# Reshaping a minibinder for a PaaI family thioesterase

The starting design is a 65-residue minibinder, rich in acidic side chains, that cannot be placed reliably on its target, a PaaI family thioesterase. Every structure and every effect on binding described here is computed rather than measured.

Target: MSTATSVADNDIPAGFHPLEQGGPYFQALGPVYAKRQPDGTALMGLRIEAKHTNMLGVTHGGMLATLADSALGMNVSMLRQPRQHLVTVSLSVDYLSAAQPGDWLEAHVTVRRQGRQLAFAECLLRVGERVMLRASGVFSVTGRPRHIG

Starting design: MKKYKSLADFLDDDDMDDDPEEIIEVIREMYGDDEREFREVLRKVFGLLDDDPEAMRVFEKELNR

Here is the predicted structure of the unmutated complex.
């Protein structure tokens, strides 16, 4: 029977491994972790720290949106082997609750449709059973390197 | 583009084209509770497909409903 985990415990849930991809903007949220699921998707996880909070001591909405967008894109991309470049066409978010420092935040993605040019996915950001944010994403799947100009 | 070893490559037969009616249906399922958002997403998506006259016709019909 597990006990409550403090912020200083450094515990990461079983099966999560550091995610070293995503570029410098994404890494500034770090450390970020991923756990592969049996259905081929991956959870994205993060321990909330002070750097993720607003002046009121709860999570910044922009940070939550960034995590959701990243989790959506990662899951769409990783189901396309080899990885393809994605451009976010639309990201819609509903903010449902706030997380606190010390919370273990997980992004749970459902990929709704993968087409040749477009992909559709949804995401819940959860702390335990509570949902912090719901997101819906539409992605353009390019068949070429992401650099256009 | 055939170089991709991905889900898209596995599903890349004639049934996996981005059919405008199927795209509208997915958008409706995901965004249909908010008509403004549904229309905004629809416009964005079919703006990406503006080289396809059939898609544009379908988009315009749905937007004018």

Each variant makes replacements in the binder and is compared with the running best, initially the starting design.

## D to E at position 13 and E to Q at position 22

With E13 and Q22 in the binder, predicted affinity is about the same. One replacement lengthens an acidic loop side chain and the other removes a charge from the first helix. The binder's placement remains uncertain, and neither is kept.

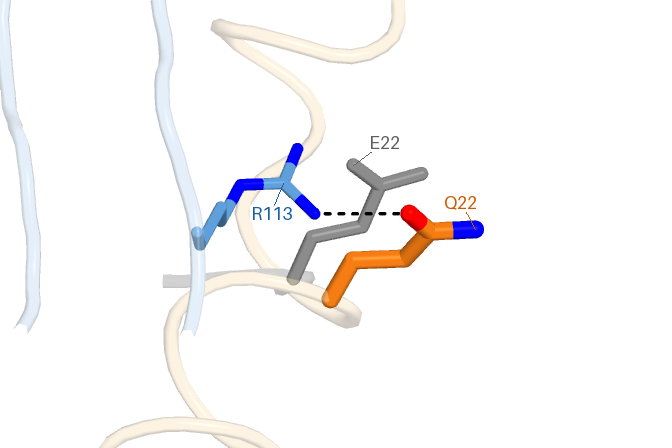
E to Q at position 22 with target R113, showing the old side chain in gray, the new in orange and the target in blue. Only one of the repeated predictions is pictured each time, with dashes for its possible hydrogen bonds; some don't hold up in repeat predictions, and the text doesn't count them.

## K to T at position 5

Threonine here is predicted to be harmless, with no gain. The loop trades a long, positive side chain for a short, polar one, but there is still no dependable arrangement from which to read contacts. The binder keeps K5.

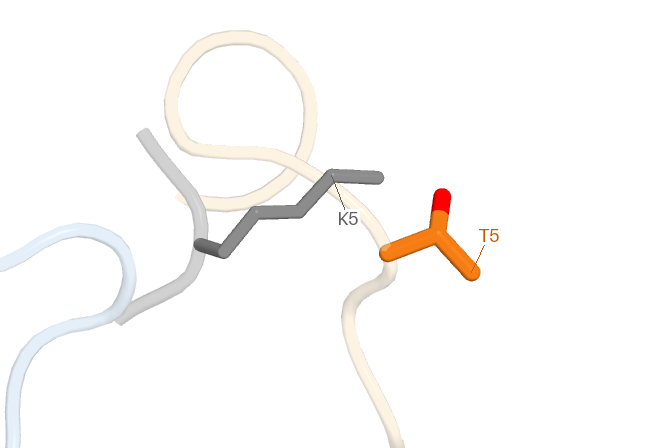
K to T at position 5, with the old binder laid onto the new pose and no target residue near enough to draw.

## A to F at position 8

The F8 variant scores about level with the running best. Adding an aromatic ring to the loop offers more hydrophobic surface without settling where the binder sits, so alanine stays.

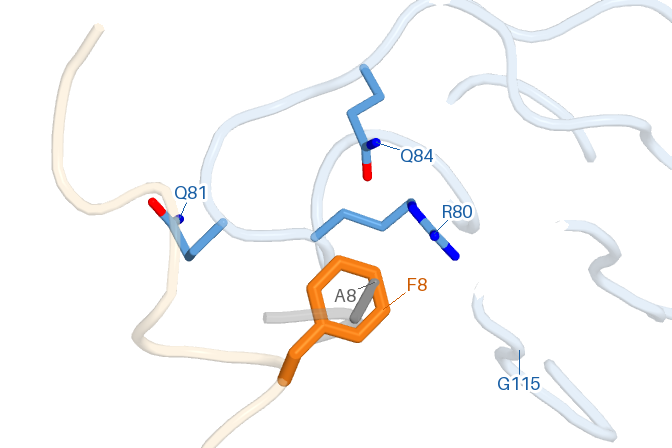
A to F at position 8 with target R80, Q81, Q84 and G115.

## L to G at position 11

Glycine is predicted to be helpful, and this variant becomes the running best. The binder can now be placed, although its G11 makes no consistent contact with the target. Glycine may let the loop adopt a shape that leucine disfavors, but its contacts do not explain the gain.

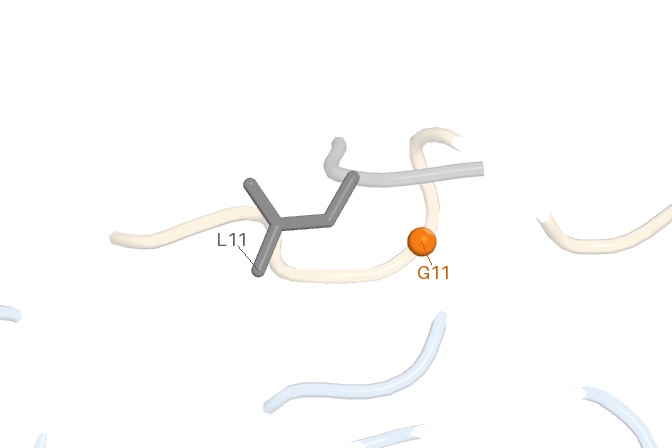
L to G at position 11, with the old binder laid onto the new pose and no target residue near enough to draw.

## M to Q at position 30

With glutamine, the modelled interaction gets weaker. Binder M30, in the first helix, rests against target strand residues R112, F120, E122 and S136, whereas the variant loses its defined placement. Glutamine has similar reach but a polar tip, suggesting that this patch prefers methionine's hydrophobic surface. Methionine stays.

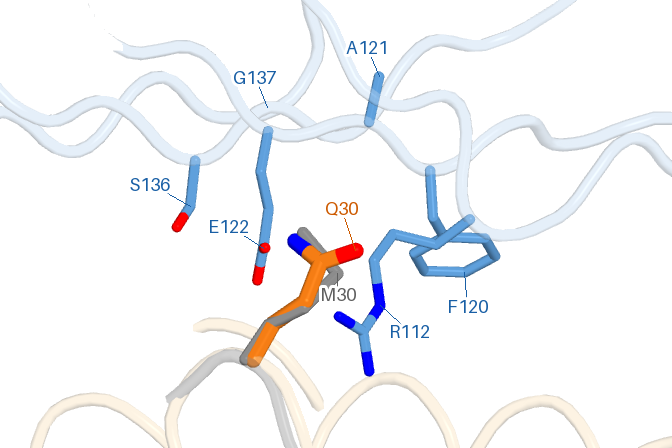
M to Q at position 30 with target R112, F120, A121, E122, S136 and G137.

## M to L at position 16

Predicted affinity is higher with leucine, which is carried forward. Binder M16 only grazes target R116. In a shifted pose, leucine lies against target G115 and R116, with a backbone hydrogen bond to the latter. Its branched, less flexible side chain may help seat the binder's loop against the target's.

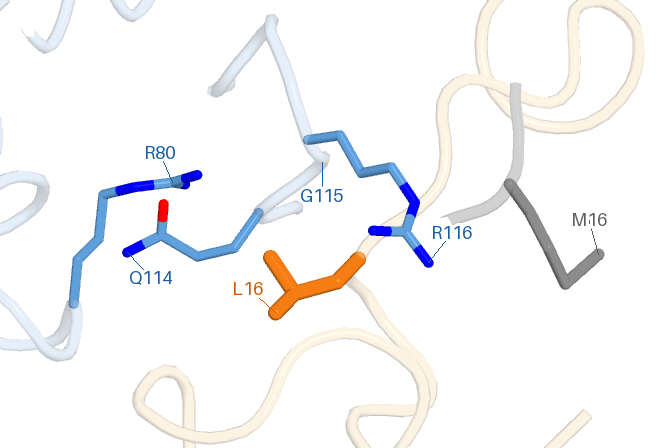
M to L at position 16 with target R80, Q114, G115 and R116, the old binder laid onto the new pose.

## M to Y at position 30 and L to N at position 48

This pair scores far below the running best and is dropped. Binder M30 covers the patch around target F120, and binder L48, in the second helix, meets target V89. The variant has no reliable placement. Tyrosine may be too bulky, or asparagine too polar for a contact with valine, but their effects cannot be separated.

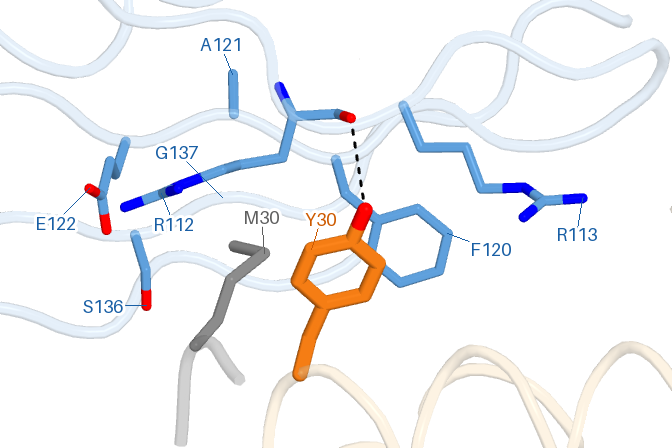
M to Y at position 30 with target R112, R113, F120, A121, E122, S136 and G137.

## V to W at position 26 and M to R at position 30

Together these replacements are predicted to be very harmful, and neither is kept. Binder V26 sits against target R113 and F120, one helical turn from binder M30. After the change, the binder's position becomes uncertain. Tryptophan could crowd the site, while arginine could be repelled by target R112.

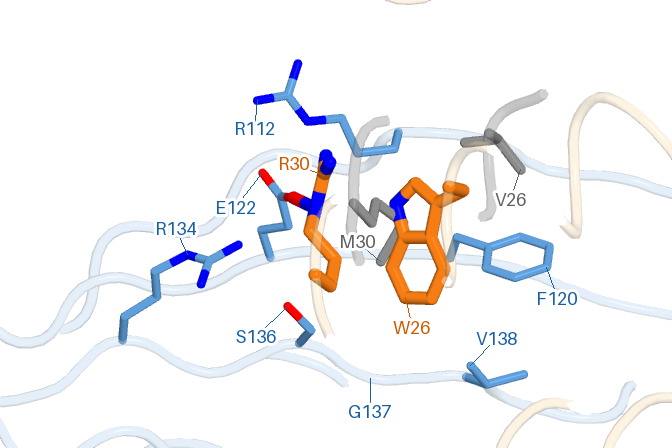
V to W at position 26 and M to R at position 30 with target R112, F120, E122, R134, S136, G137 and V138.

## F to R at position 10 and D to V at position 13

The modelled interaction gets stronger with this pair, giving a new running best. Neither original loop residue holds a lasting contact. Binder R10 now brushes target L79 and R80, while binder V13 nestles against target R80, Q81 and Q84, hydrogen bonding to Q81 backbone to backbone. Binder I23 also gains contact with target R113. Valine plausibly helps anchor the loop, though neither replacement is tested alone.

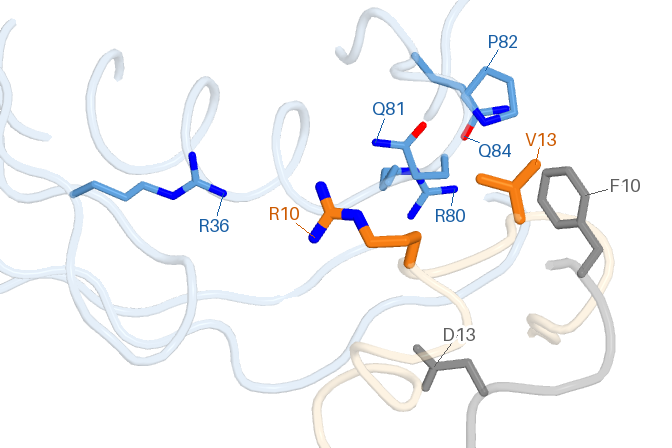
F to R at position 10 and D to V at position 13 with target R36, R80, Q81, P82 and Q84, the old binder laid onto the new pose.

## L to V at position 48 and D to K at position 50

This variant scores above the running best and takes its place. Where binder L48 meets target V89, the shorter valine meets target L118 and S140. Position 50, in a loop, has no stable target contact before or after its charge reversal. Valine may fit the strands better, but an indirect contribution from lysine is possible.

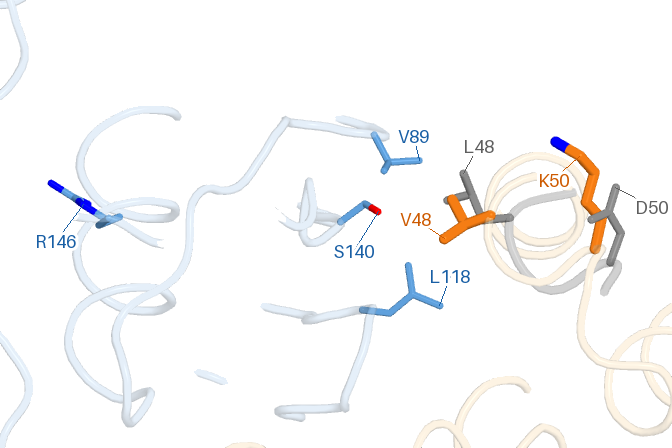
L to V at position 48 and D to K at position 50 with target V89, L118, S140 and R146.

## D to N at position 12

Asparagine leaves predicted affinity essentially unchanged. Either residue in this loop position only skims target Q81, so the charge seems to matter little. The binder keeps D12.

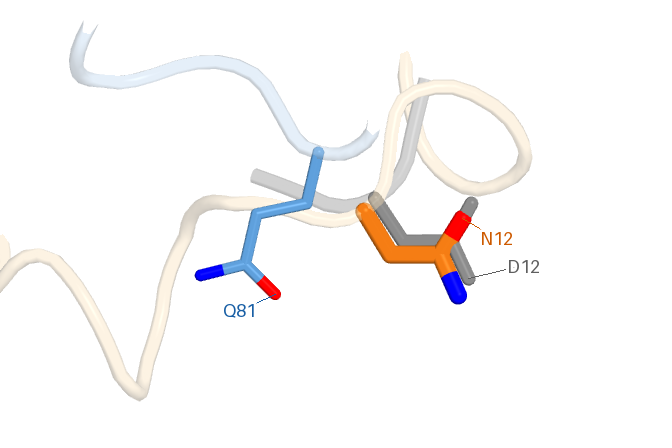
D to N at position 12 with target Q81.

## L to N at position 16 and M to Y at position 30

Predicted affinity is far lower for this pair, which is discarded. In the running best, binder L16 lies along target Q114, G115 and R116, and binder M30 covers the patch around target F120. The variant cannot be placed with confidence. Both variants containing Y30 fare badly, which casts suspicion on tyrosine, but each also swaps a contacting leucine for polar asparagine.

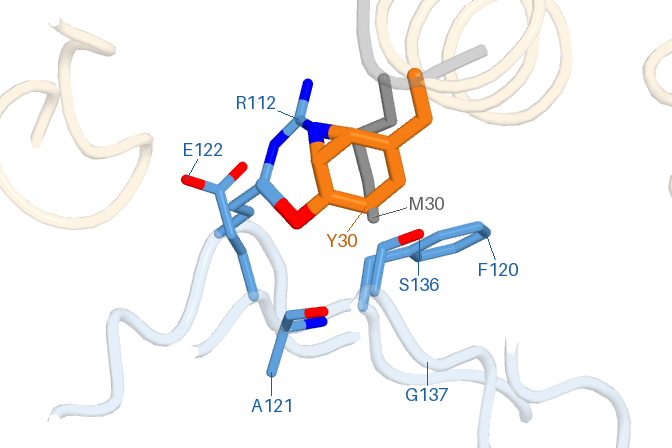
M to Y at position 30 with target R112, F120, A121, E122, S136 and G137.

## K to L at position 44

Leucine is predicted to be harmless but is not adopted. Binder K44, in the second helix, leans on target V89, while leucine makes only glancing contact with target V89 and S90. Neither the charge nor the closer contact appears essential.

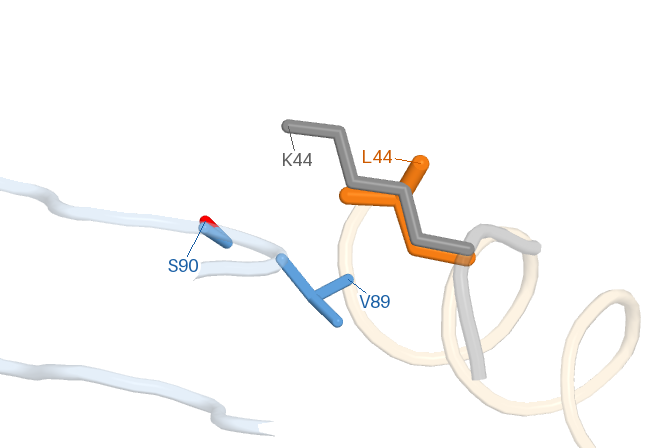
K to L at position 44 with target V89 and S90.

## I to V at position 23

The modelled interaction holds steady with valine. Binder I23, in the first helix, reaches target R113 and F120. Valine, one carbon smaller, retains only the contact with F120, which may be the more useful one. Isoleucine stays.

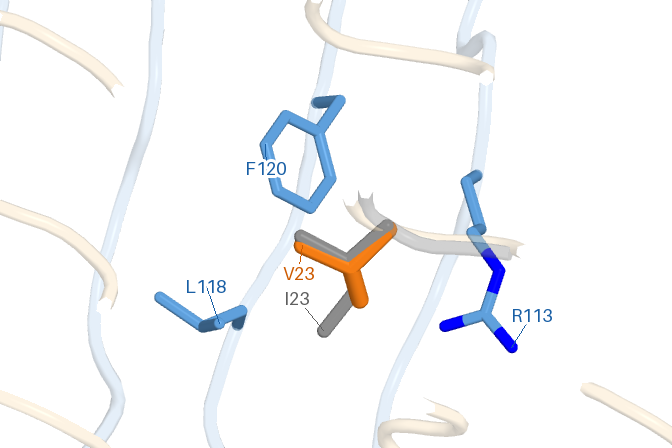
I to V at position 23 with target R113, L118 and F120.

## Y to F at position 31 and R to K at position 65

The pair scores alongside the running best and is not carried forward. Binder F31 preserves tyrosine's contacts with target S136 and V138 and adds target S92, suggesting that the hydroxyl is dispensable. The binder's last residue stays positive and has no persistent target contact in either form.

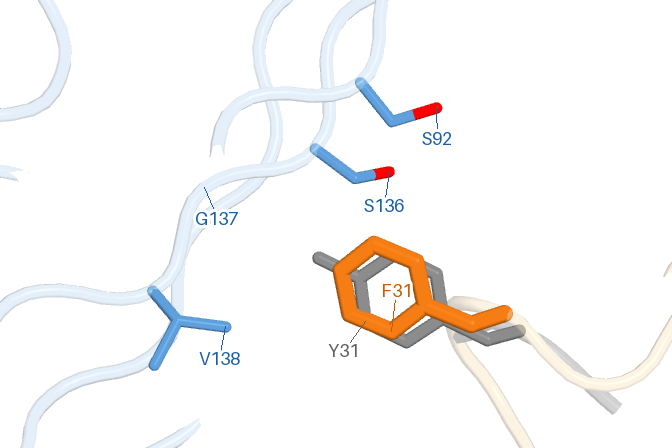
Y to F at position 31 with target S92, S136, G137 and V138.

## L to A at position 7

Predicted affinity hardly moves with alanine. Binder L7 has no regular partner on the target, while alanine in this loop meets target V111. The added contact brings no evident benefit, and leucine remains.

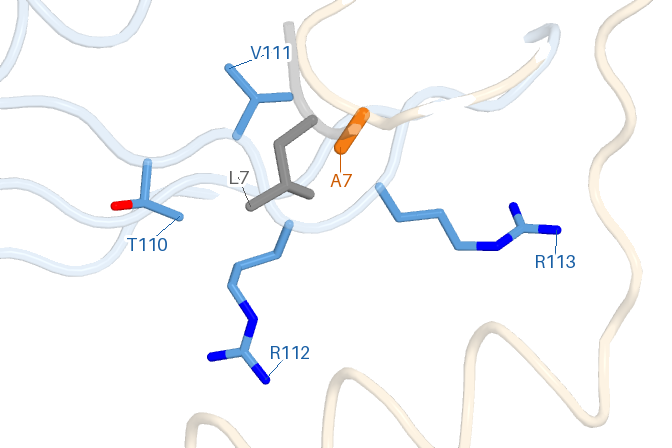
L to A at position 7 with target T110, V111, R112 and R113.

## M to E at position 30

With glutamate, the modelled interaction gets much weaker, so methionine is retained. Binder E30 contacts target R112 and forms a salt bridge with it, but gives up methionine's fit against target F120, E122 and S136 and puts a negative charge near E122. As with glutamine, lost hydrophobic contact is a likely cause, here compounded by repulsion.

The pose also shifts. Binder G11 and V13 lose their backbone hydrogen bonds to target Q81, and V13 exchanges contact with target R80 for G115. Binder D14 gains a salt bridge to target R113 and a backbone hydrogen bond to target Q114, which evidently do not compensate.

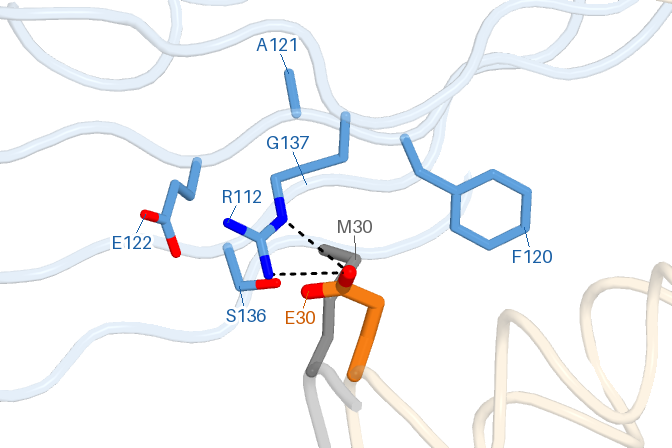
M to E at position 30 with target R112, F120, A121, E122, S136 and G137.

## D to T at position 17 and F to Y at position 38

These replacements are predicted to be harmless overall, and the running best stands. In the loop, binder T17 keeps a backbone hydrogen bond to target R113, trades aspartate's salt bridge there for a hydrogen bond, and loses the backbone link to target R116. Position 38, in the second helix, makes no sustained contact either way. Binder D18 also loses its hydrogen bond to target L118, and binder L49 its contact with target Q117. The contacts do not explain why these losses cost so little.

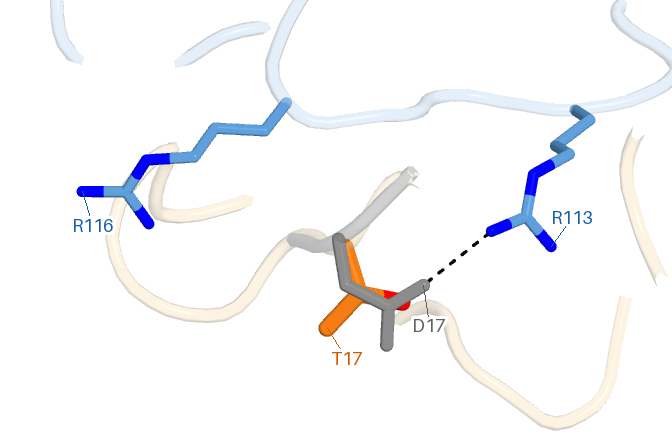
D to T at position 17 with target R113 and R116.

## The final design

The overall best is the variant made by L to V at position 48 and D to K at position 50, which also carries R10, G11, V13 and L16. It scores far above the starting design, and its interface is predicted with confidence.

Final design: MKKYKSLADRGDVDDLDDDPEEIIEVIREMYGDDEREFREVLRKVFGVLKDDPEAMRVFEKELNR

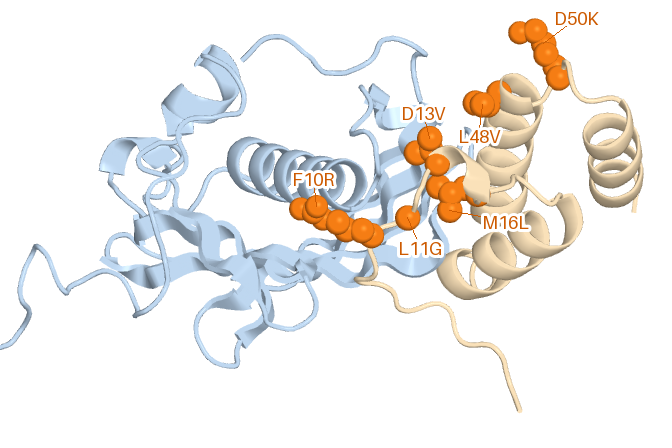
The final complex, with the target in pale blue, the binder in pale orange and side chains that differ from the start as orange spheres.

## What this target wants from a binder

The predictions favor hydrophobic side chains over the target's strands. Binder I23, V26, I27, M30 and V45 surround target F120, while binder V48 and L49 meet target L118. An aromatic ring at binder position 31 covers target S136 and V138, apparently with or without a hydroxyl.

They also favor a binder loop that follows the target's loops, with glycine at position 11 and branched hydrophobic residues at 13 and 16. In the final complex, these form backbone hydrogen bonds with target L79, Q81 and R116. Acidic side chains complement the target's arginines: binder D14 pairs with target R116, binder D17 and E22 with target R113, and binder E29 with target R112, although the charge at position 17 seems dispensable.

The clearest predicted preference is for flexible, nonpolar methionine at binder position 30. The predictions disfavor glutamine there, and glutamate even more despite its salt bridge. Tyrosine or arginine at 30, tryptophan at 26 and asparagine at 16 or 48 also look best avoided, though that evidence comes only from paired replacements.